Interviewer: The target is a WYL domain-containing protein from unclassified Chitinophagaceae.

Target sequence: MHLEFSRMVQFSLLVKAGNRVREFNFRKLRNPGEEQLTVNVCDERGDRILFDMHKRDGNWRIAAAGLPPWITQSEEQIRSAVEQELTRW

Starting minibinder: SEKEKDKLFEKGLKILIKNPKLLEEMFDKLGLDKSQKKRFKKFLELVKNGKLKEEHEHEYNIMKQYYMIFYNEVFLQ

Folding the sequences together gives this model.
Amino acid sequence: MHLEFSRMVQFSLLVKAGNRVREFNFRKLRNPGEEQLTVNVCDERGDRILFDMHKRDGNWRIAAAGLPPWITQSEEQIRSAVEQELTRW
Amino acid sequence: SEKEKDKLFEKGLKILIKNPKLLEEMFDKLGLDKSQKKRFKKFLELVKNGKLKEEHEHEYNIMKQYYMIFYNEVFLQ
């Protein structure tokens, strides 16, 4: 069985989260049937935090538990930045 | 438009290069750490060489985002 994957697209968006500008790095499959983003961002210790976002009911939402408050409380700002960037495509 | 944002950003860079106090004000307002400040300052040195956008497109786009967050907080709030 051969699996064909759409090209992966990577982009970075700066979001002011927790009173700091943070660099969120995204990977997205171009396959229209897979509305998922893989996201990473560094915390203040330099450790990478990895999580997914899924598009549900027309909105990108964080799909992970146990994330720091500065990520979860910034969900709307992250969503807005993602939607603005993807609209340019 | 992205062309208008590029023009605004490039004008802002010229001002920041000539005004270290304004540059520090931007760093403080954005809450940047030492590494982020060093990265932006390194970028400013590259700007003085004139071929930035073609040779450093990714870095140009990231530094533009820093500046536009600052600009929006100061002028469009």
């Amino acid at each position: 069985m051969h699996l064909e994957f759409s090209r992966m697209v990577q982009f970075s968006l700066l979001v002011k989260a927790g009173n700091r500008v943070r660099e969120f790095n995204f990977r997205k499959l171009r396959n229209p049937g897979e509305e998922q983003l893989t996201v990473n961002v560094c915390d203040e210790r330099g450790d990478r935090i990895l999580f997914d976002m899924h598009k549900r009911d027309g909105n990108w939402r964080i799909a992970a538990a146990g994330l720091p408050p500065w990520i979860t409380q910034s969900e709307e700002q992250i969503r807005s930045a993602v939607e603005q960037e993807l609209t340019r495509w | 438009s992205e062309k208008e944002k590029d023009k605004l950003f490039e004008k802002g860079l010229k001002i920041l290069i000539k005004n270290p106090k304004l540059l520090e004000e931007m760093f403080d307002k954005l809450g940047l750490d030492k590494s982020q400040k060093k990265r932006f300052k390194k970028f400013l040195e590259l700007v003085k060489n004139g071929k930035l956008k073609e040779e450093h497109e990714h870095e140009y786009n990231i530094m533009k985002q820093y500046y536009m967050i600052f600009y929006n907080e100061v002028f469009l709030q």

Every structure and binding effect discussed here is predicted by computation rather than measured.

The first step makes two replacements in the binder, L16F in helix 1 and K37Q in helix 3. Neither old residue touches the target steadily. Is the variant predicted to bind more or less avidly than the starting baseline?

Designer: Less avidly, with no reliable pose. The contacts don't explain why, and the baseline stands.

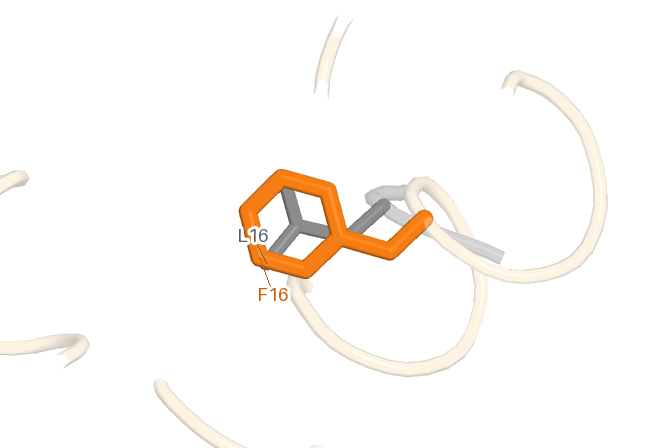
L16F, with no target residue close enough to draw; close-ups show old side chains in gray, new ones in orange and target residues in blue. These views use one predicted model apiece and draw its polar contacts as dashes; a bond that most other predictions lack is treated as absent in the text.

Interviewer: Next come D33W and I62M. Loop residue D33 forms a salt bridge with target R20, and I62 in helix 4 rests against target S12. Would the swap improve our hit?

Designer: Yes, a predicted improvement, and the new baseline. W33 lies against target R20, D43 and E44, while M62 reaches target S12, L14 and E23. The binder's G31 also gains a backbone hydrogen bond to target R20. Larger side chains may cover more surface, but neither replacement can take the credit alone.

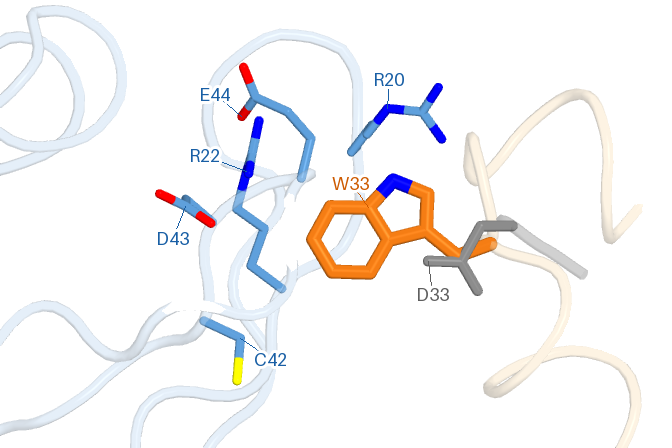
D33W with target R20, D43 and E44.

Interviewer: If M62Y were adopted, replacing that methionine against target S12, L14 and E23, would it be worth keeping?

Designer: Yes, predicted binding improves, so it joins the baseline. Y62 packs against target L14 and E23 and hydrogen-bonds to E23. The binder loses its salt bridges from E2 to target R88 and from R39 to target E23, plus Q65's hydrogen bond to the target's S12 backbone. A ring for packing and a hydroxyl for the carboxylate seem to outweigh those losses.

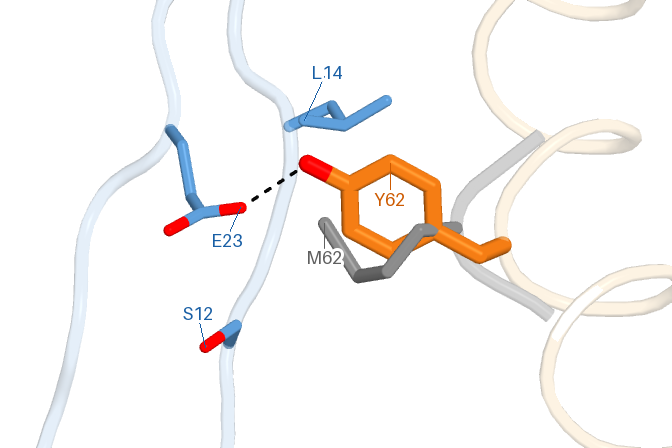
M62Y with target S12, L14 and E23.

Interviewer: Y62I exchanges that tyrosine on target L14 and E23 for the original isoleucine. Does it improve, impair or maintain predicted binding?

Designer: It likely impairs it, so Y62 stays. I62 only grazes target S12 and L14. The binder's R39 salt bridge and Q65's second hydrogen bond return, but apparently cannot make up for the tyrosine's reach.

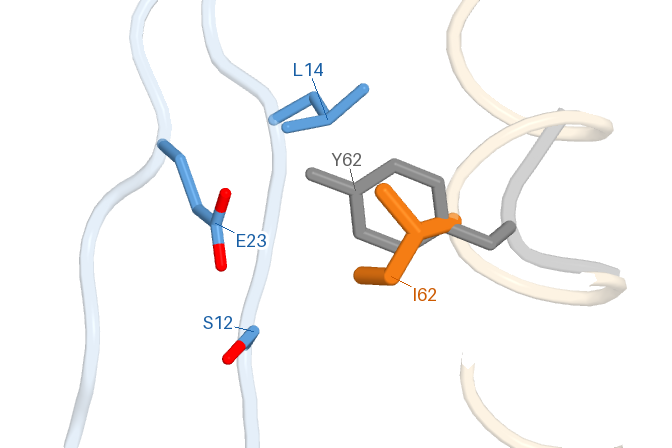
Y62I with target S12, L14 and E23.

Interviewer: Consider Y62H with Q65M. Y62 holds target E23 and L14, while Q65, also in helix 4, packs against L14 and hydrogen-bonds to its backbone. Would the binder be better or worse?

Designer: Far worse in the prediction, with no dependable pose. Histidine is shorter than tyrosine and methionine lacks glutamine's amide, so either could cost a hydrogen bond.

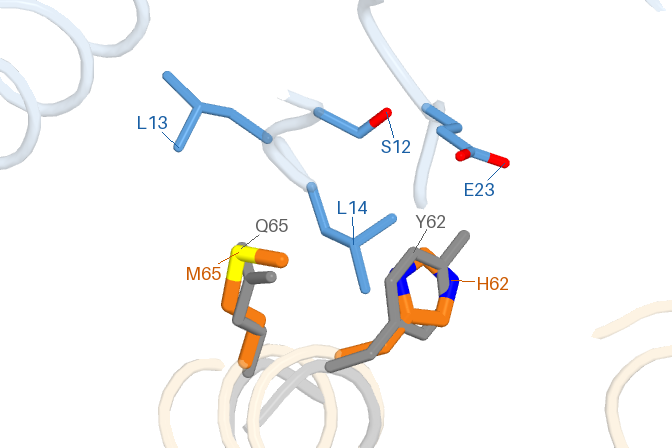
Q65M and Y62H with target S12, L13, L14 and E23.

Interviewer: Now L30I and E73K. L30 in helix 2 packs against target V21, and their backbones share a hydrogen bond. E73 in helix 4 forms a salt bridge with target K16. True or false: predicted binding falls below the baseline.

Designer: True, by a wide margin, and the pose is uncertain. Lysine would put like charges together, though isoleucine's branching might also disturb the fit.

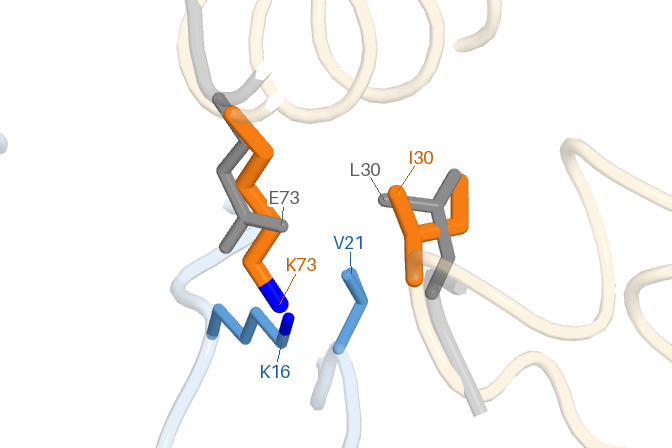
L30I and E73K laid onto the earlier pose, with target K16 and V21.

Interviewer: Take K5R with L32F. K5 in helix 1 brushes target Q84, and loop residue L32 brushes target R20 and V21. More or less avid, as modelled?

Designer: Much less avid. R5 makes no lasting contact, F32 only skims target R20, and the binder's Q36 loses its hydrogen bond to the target's V21 backbone. The ring may distort the loop, but the two effects aren't separated.

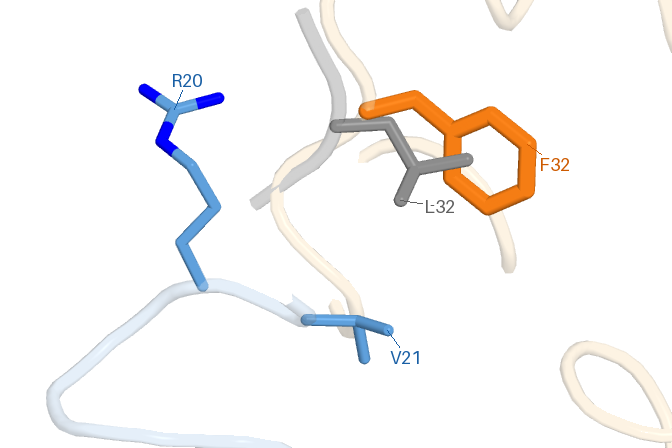
L32F with target R20 and V21.

Interviewer: Would E73K alone, replacing the glutamate paired with target K16, improve our hit?

Designer: No, a major predicted setback, without a convincing pose. This replacement is damaging even without L30I, probably because attraction to target K16 becomes repulsion.

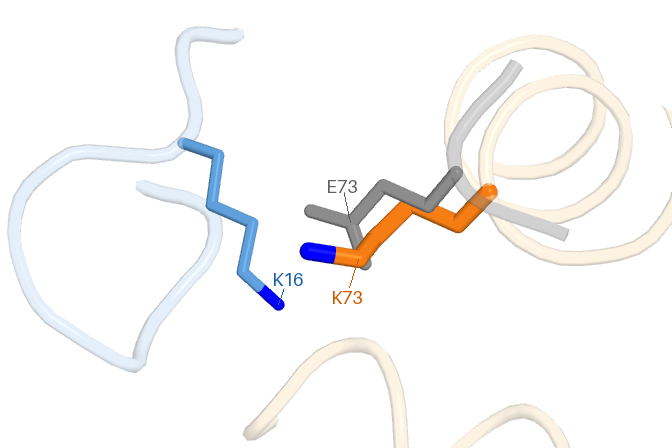
E73K with target K16.

Interviewer: L30G and Q65H alter the residues bonded to the backbone at target V21 and L14, respectively. Are they worth keeping?

Designer: No, predicted binding declines sharply and no pose is trustworthy. Glycine removes a packing side chain and can loosen a helix, while histidine may not reproduce glutamine's bonding geometry.

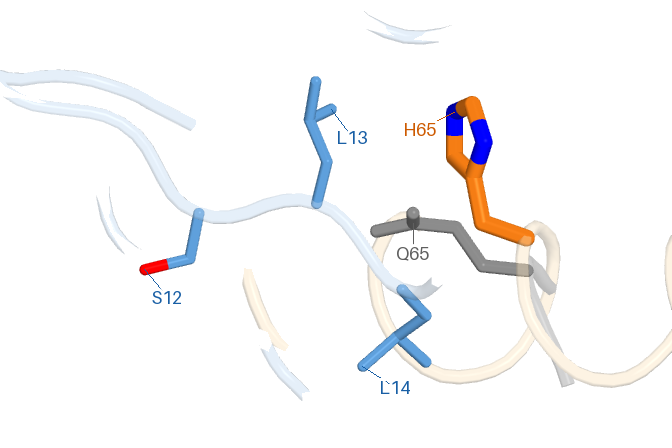
Q65H laid onto the earlier pose, with target S12, L13 and L14.

Interviewer: L32Y replaces the leucine that lightly touches target R20 and V21. What is your estimate?

Designer: It likely impairs binding severely, leaving the pose unresolved. Both aromatic replacements here appear in poor variants, suggesting that this loop position has little room for a ring.

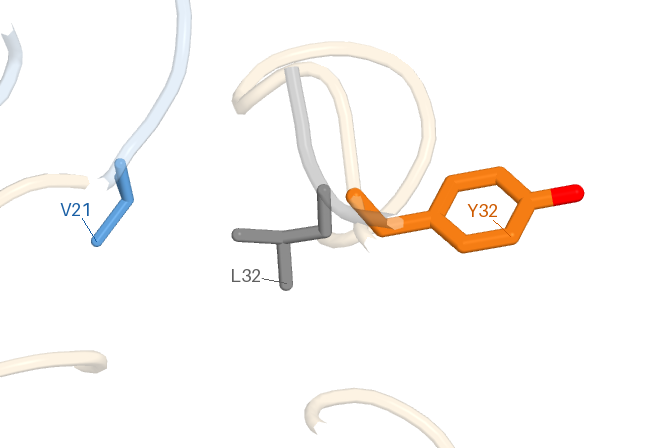
L32Y with target V21.

Interviewer: Suppose we combine G31D and Q65Y. Loop residue G31 bonds through its backbone to target R20, and Q65 bonds to the target's L14 backbone. Better or worse?

Designer: Much worse, as computed, with no clear pose. Aspartate might seem suited to a nearby arginine, but the loop may need glycine's flexibility, or tyrosine may crowd the target strand.

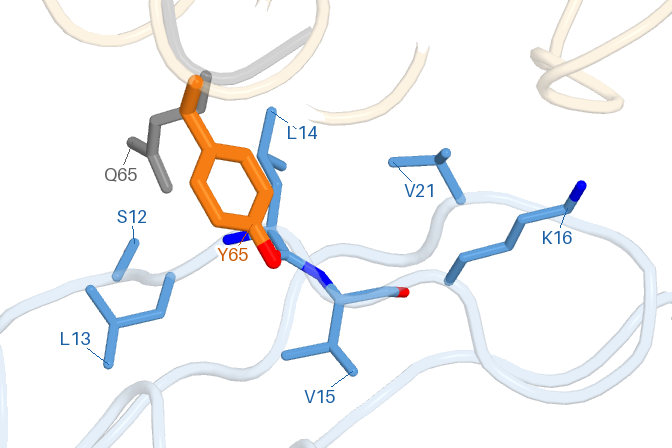
Q65Y laid onto the earlier pose, with target S12 through K16 and V21.

Interviewer: L30Y and Y62H change the leucine on target V21 and the tyrosine on target L14 and E23. True or false: this variant is predicted to bind less well.

Designer: True, far less well, and its placement is unreliable. Tyrosine could be too bulky at position 30, or histidine too short at 62.

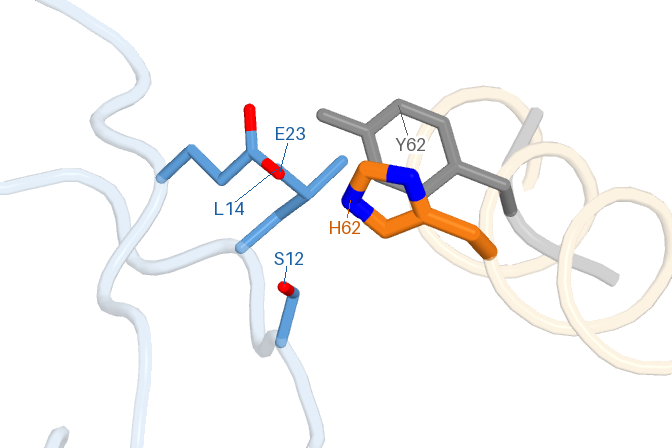
Y62H with target S12, L14 and E23.

Interviewer: What about H58I with Q65Y? H58 in helix 4 has no stable target contact, while Q65 engages target L14. Is predicted binding more or less avid?

Designer: Far less avid, with no credible pose. Q65Y recurs with a different partner, which casts suspicion on it without isolating it.

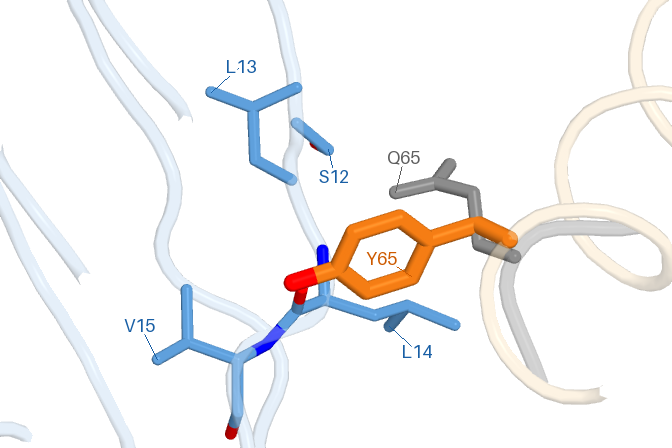
Q65Y laid onto the earlier pose, with target S12 through V15.

Interviewer: Y62N and Q65F replace the hydrogen-bonding partners of target E23 and L14. Would they improve our hit?

Designer: No, the prediction is a large setback with an unsettled pose. Asparagine lacks tyrosine's reach, and phenylalanine's ring cannot replace the amide's hydrogen bond; either may matter.

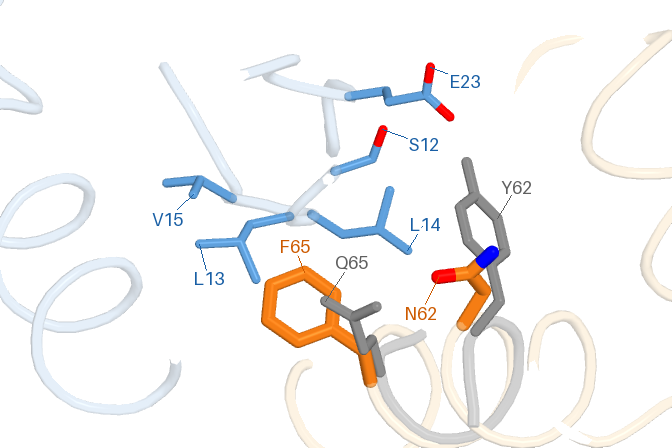
Q65F and Y62N laid onto the earlier pose, with target S12 through V15 and E23.

Interviewer: K5R and Q65K change the lysine grazing target Q84 and the glutamine on target L14. Should we adopt them?

Designer: No, modelled binding drops steeply, and the pose is doubtful. Lysine can donate hydrogen bonds but would put a charge beside a hydrophobic leucine. K5R could contribute too.

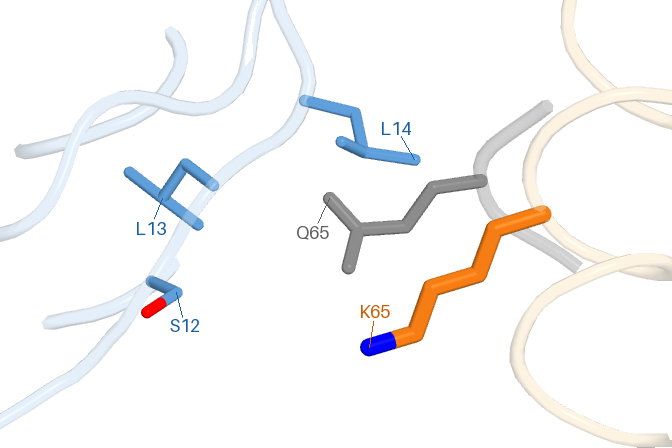
Q65K with target S12, L13 and L14.

Interviewer: Estimate the effect of E73R, again at the salt bridge to target K16.

Designer: It likely impairs binding greatly, with no reliable pose. Both positive residues fare badly here on their own, supporting charge repulsion as the cause.

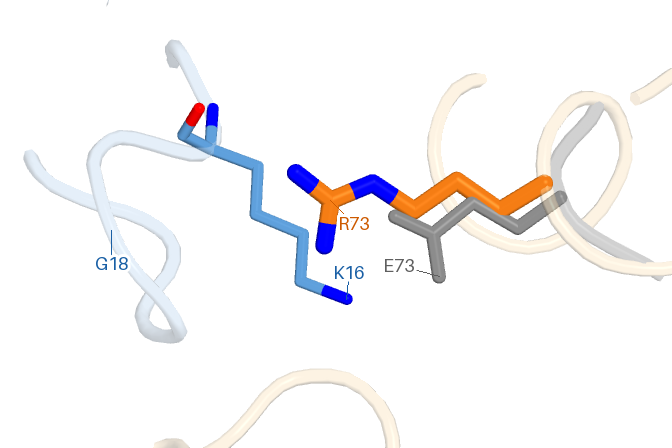
E73R laid onto the earlier pose, with target K16 and G18.

Interviewer: Now K5E with W33D. K5 brushes target Q84, and W33 currently lies against target R20 and E44. Would the binder be better or worse?

Designer: Better, by prediction, and this becomes the baseline. E5 still only brushes target Q84, D33 just touches target R20, and the binder's G31 loses its hydrogen bond to R20. These contacts don't explain the gain, and neither replacement is isolated, but the tryptophan appears dispensable.

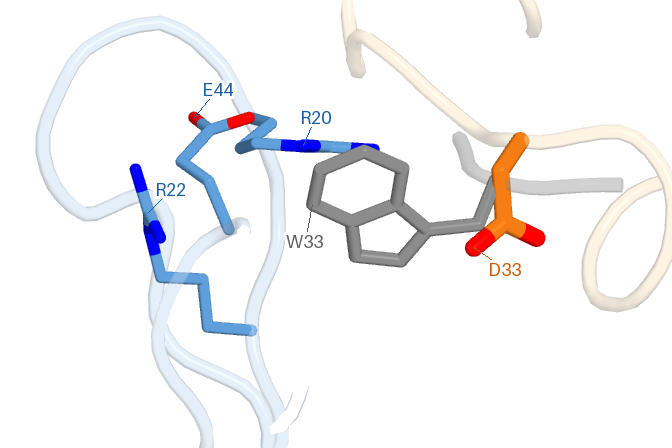
W33D with target R20, R22 and E44.

Interviewer: Q36Y replaces the helix 3 glutamine that hydrogen-bonds to the target's V21 backbone. True or false: predicted binding weakens.

Designer: True, drastically, and no pose is convincing. Tyrosine probably cannot fit where the slender amide meets the strand.

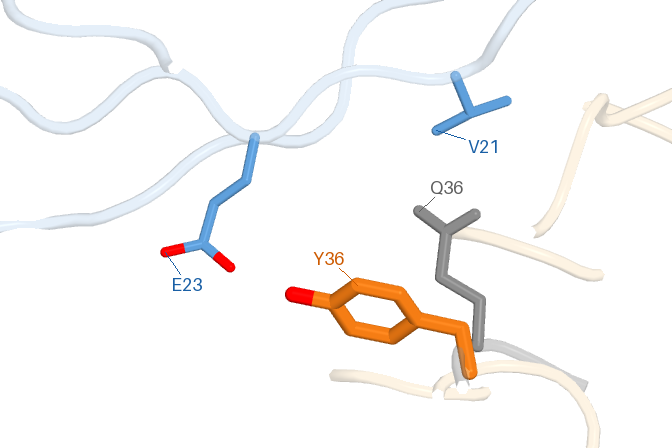
Q36Y with target V21 and E23.

Interviewer: L30F and Q65D change the residues anchored on target V21 and L14. More or less avid than the baseline, as predicted?

Designer: Much less avid, with an uncertain pose. Phenylalanine may crowd target V21, while aspartate is shorter than glutamine and cannot donate a hydrogen bond to a backbone carbonyl.

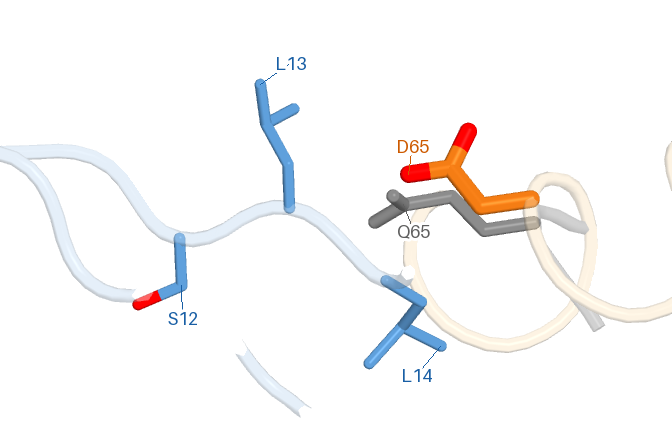
Q65D laid onto the earlier pose, with target S12, L13 and L14.

Interviewer: Which design comes out best overall?

Designer: The current baseline, which differs from the start only by K5E and I62Y. It is predicted to bind far better, with a confidently modelled interface.

Final sequence: SEKEEDKLFEKGLKILIKNPKLLEEMFDKLGLDKSQKKRFKKFLELVKNGKLKEEHEHEYNYMKQYYMIFYNEVFLQ

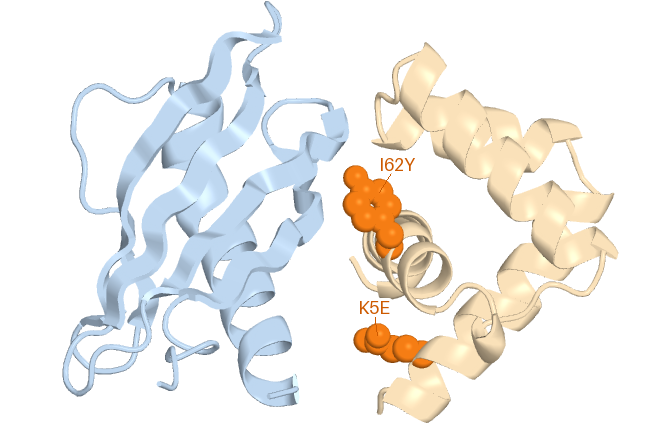
The final complex, with the target pale blue, the binder pale orange and side chains that differ from the start as orange spheres.

Interviewer: What does this target want from a binder?

Designer: The predictions favor covering its hydrophobic strand residues L14 and V21 while hydrogen-bonding to the nearby backbone. The binder's Y66 and I69 cover both, though neither is varied here, and L30 packs against V21. Binder K29, L30, Q36 and Q65 supply hydrogen bonds at target K16, V21 and L14.

At binder position 62, tyrosine is favored over methionine and isoleucine, probably because it combines packing with a hydrogen bond to target E23. Position 73 favors glutamate opposite target K16, and position 36 favors glutamine over tyrosine.

The predictions argue against positive charge at 73 and bulky rings at 32 or 36. They also favor keeping L30 and Q65, although every replacement at those positions comes paired with another, so that evidence is less direct.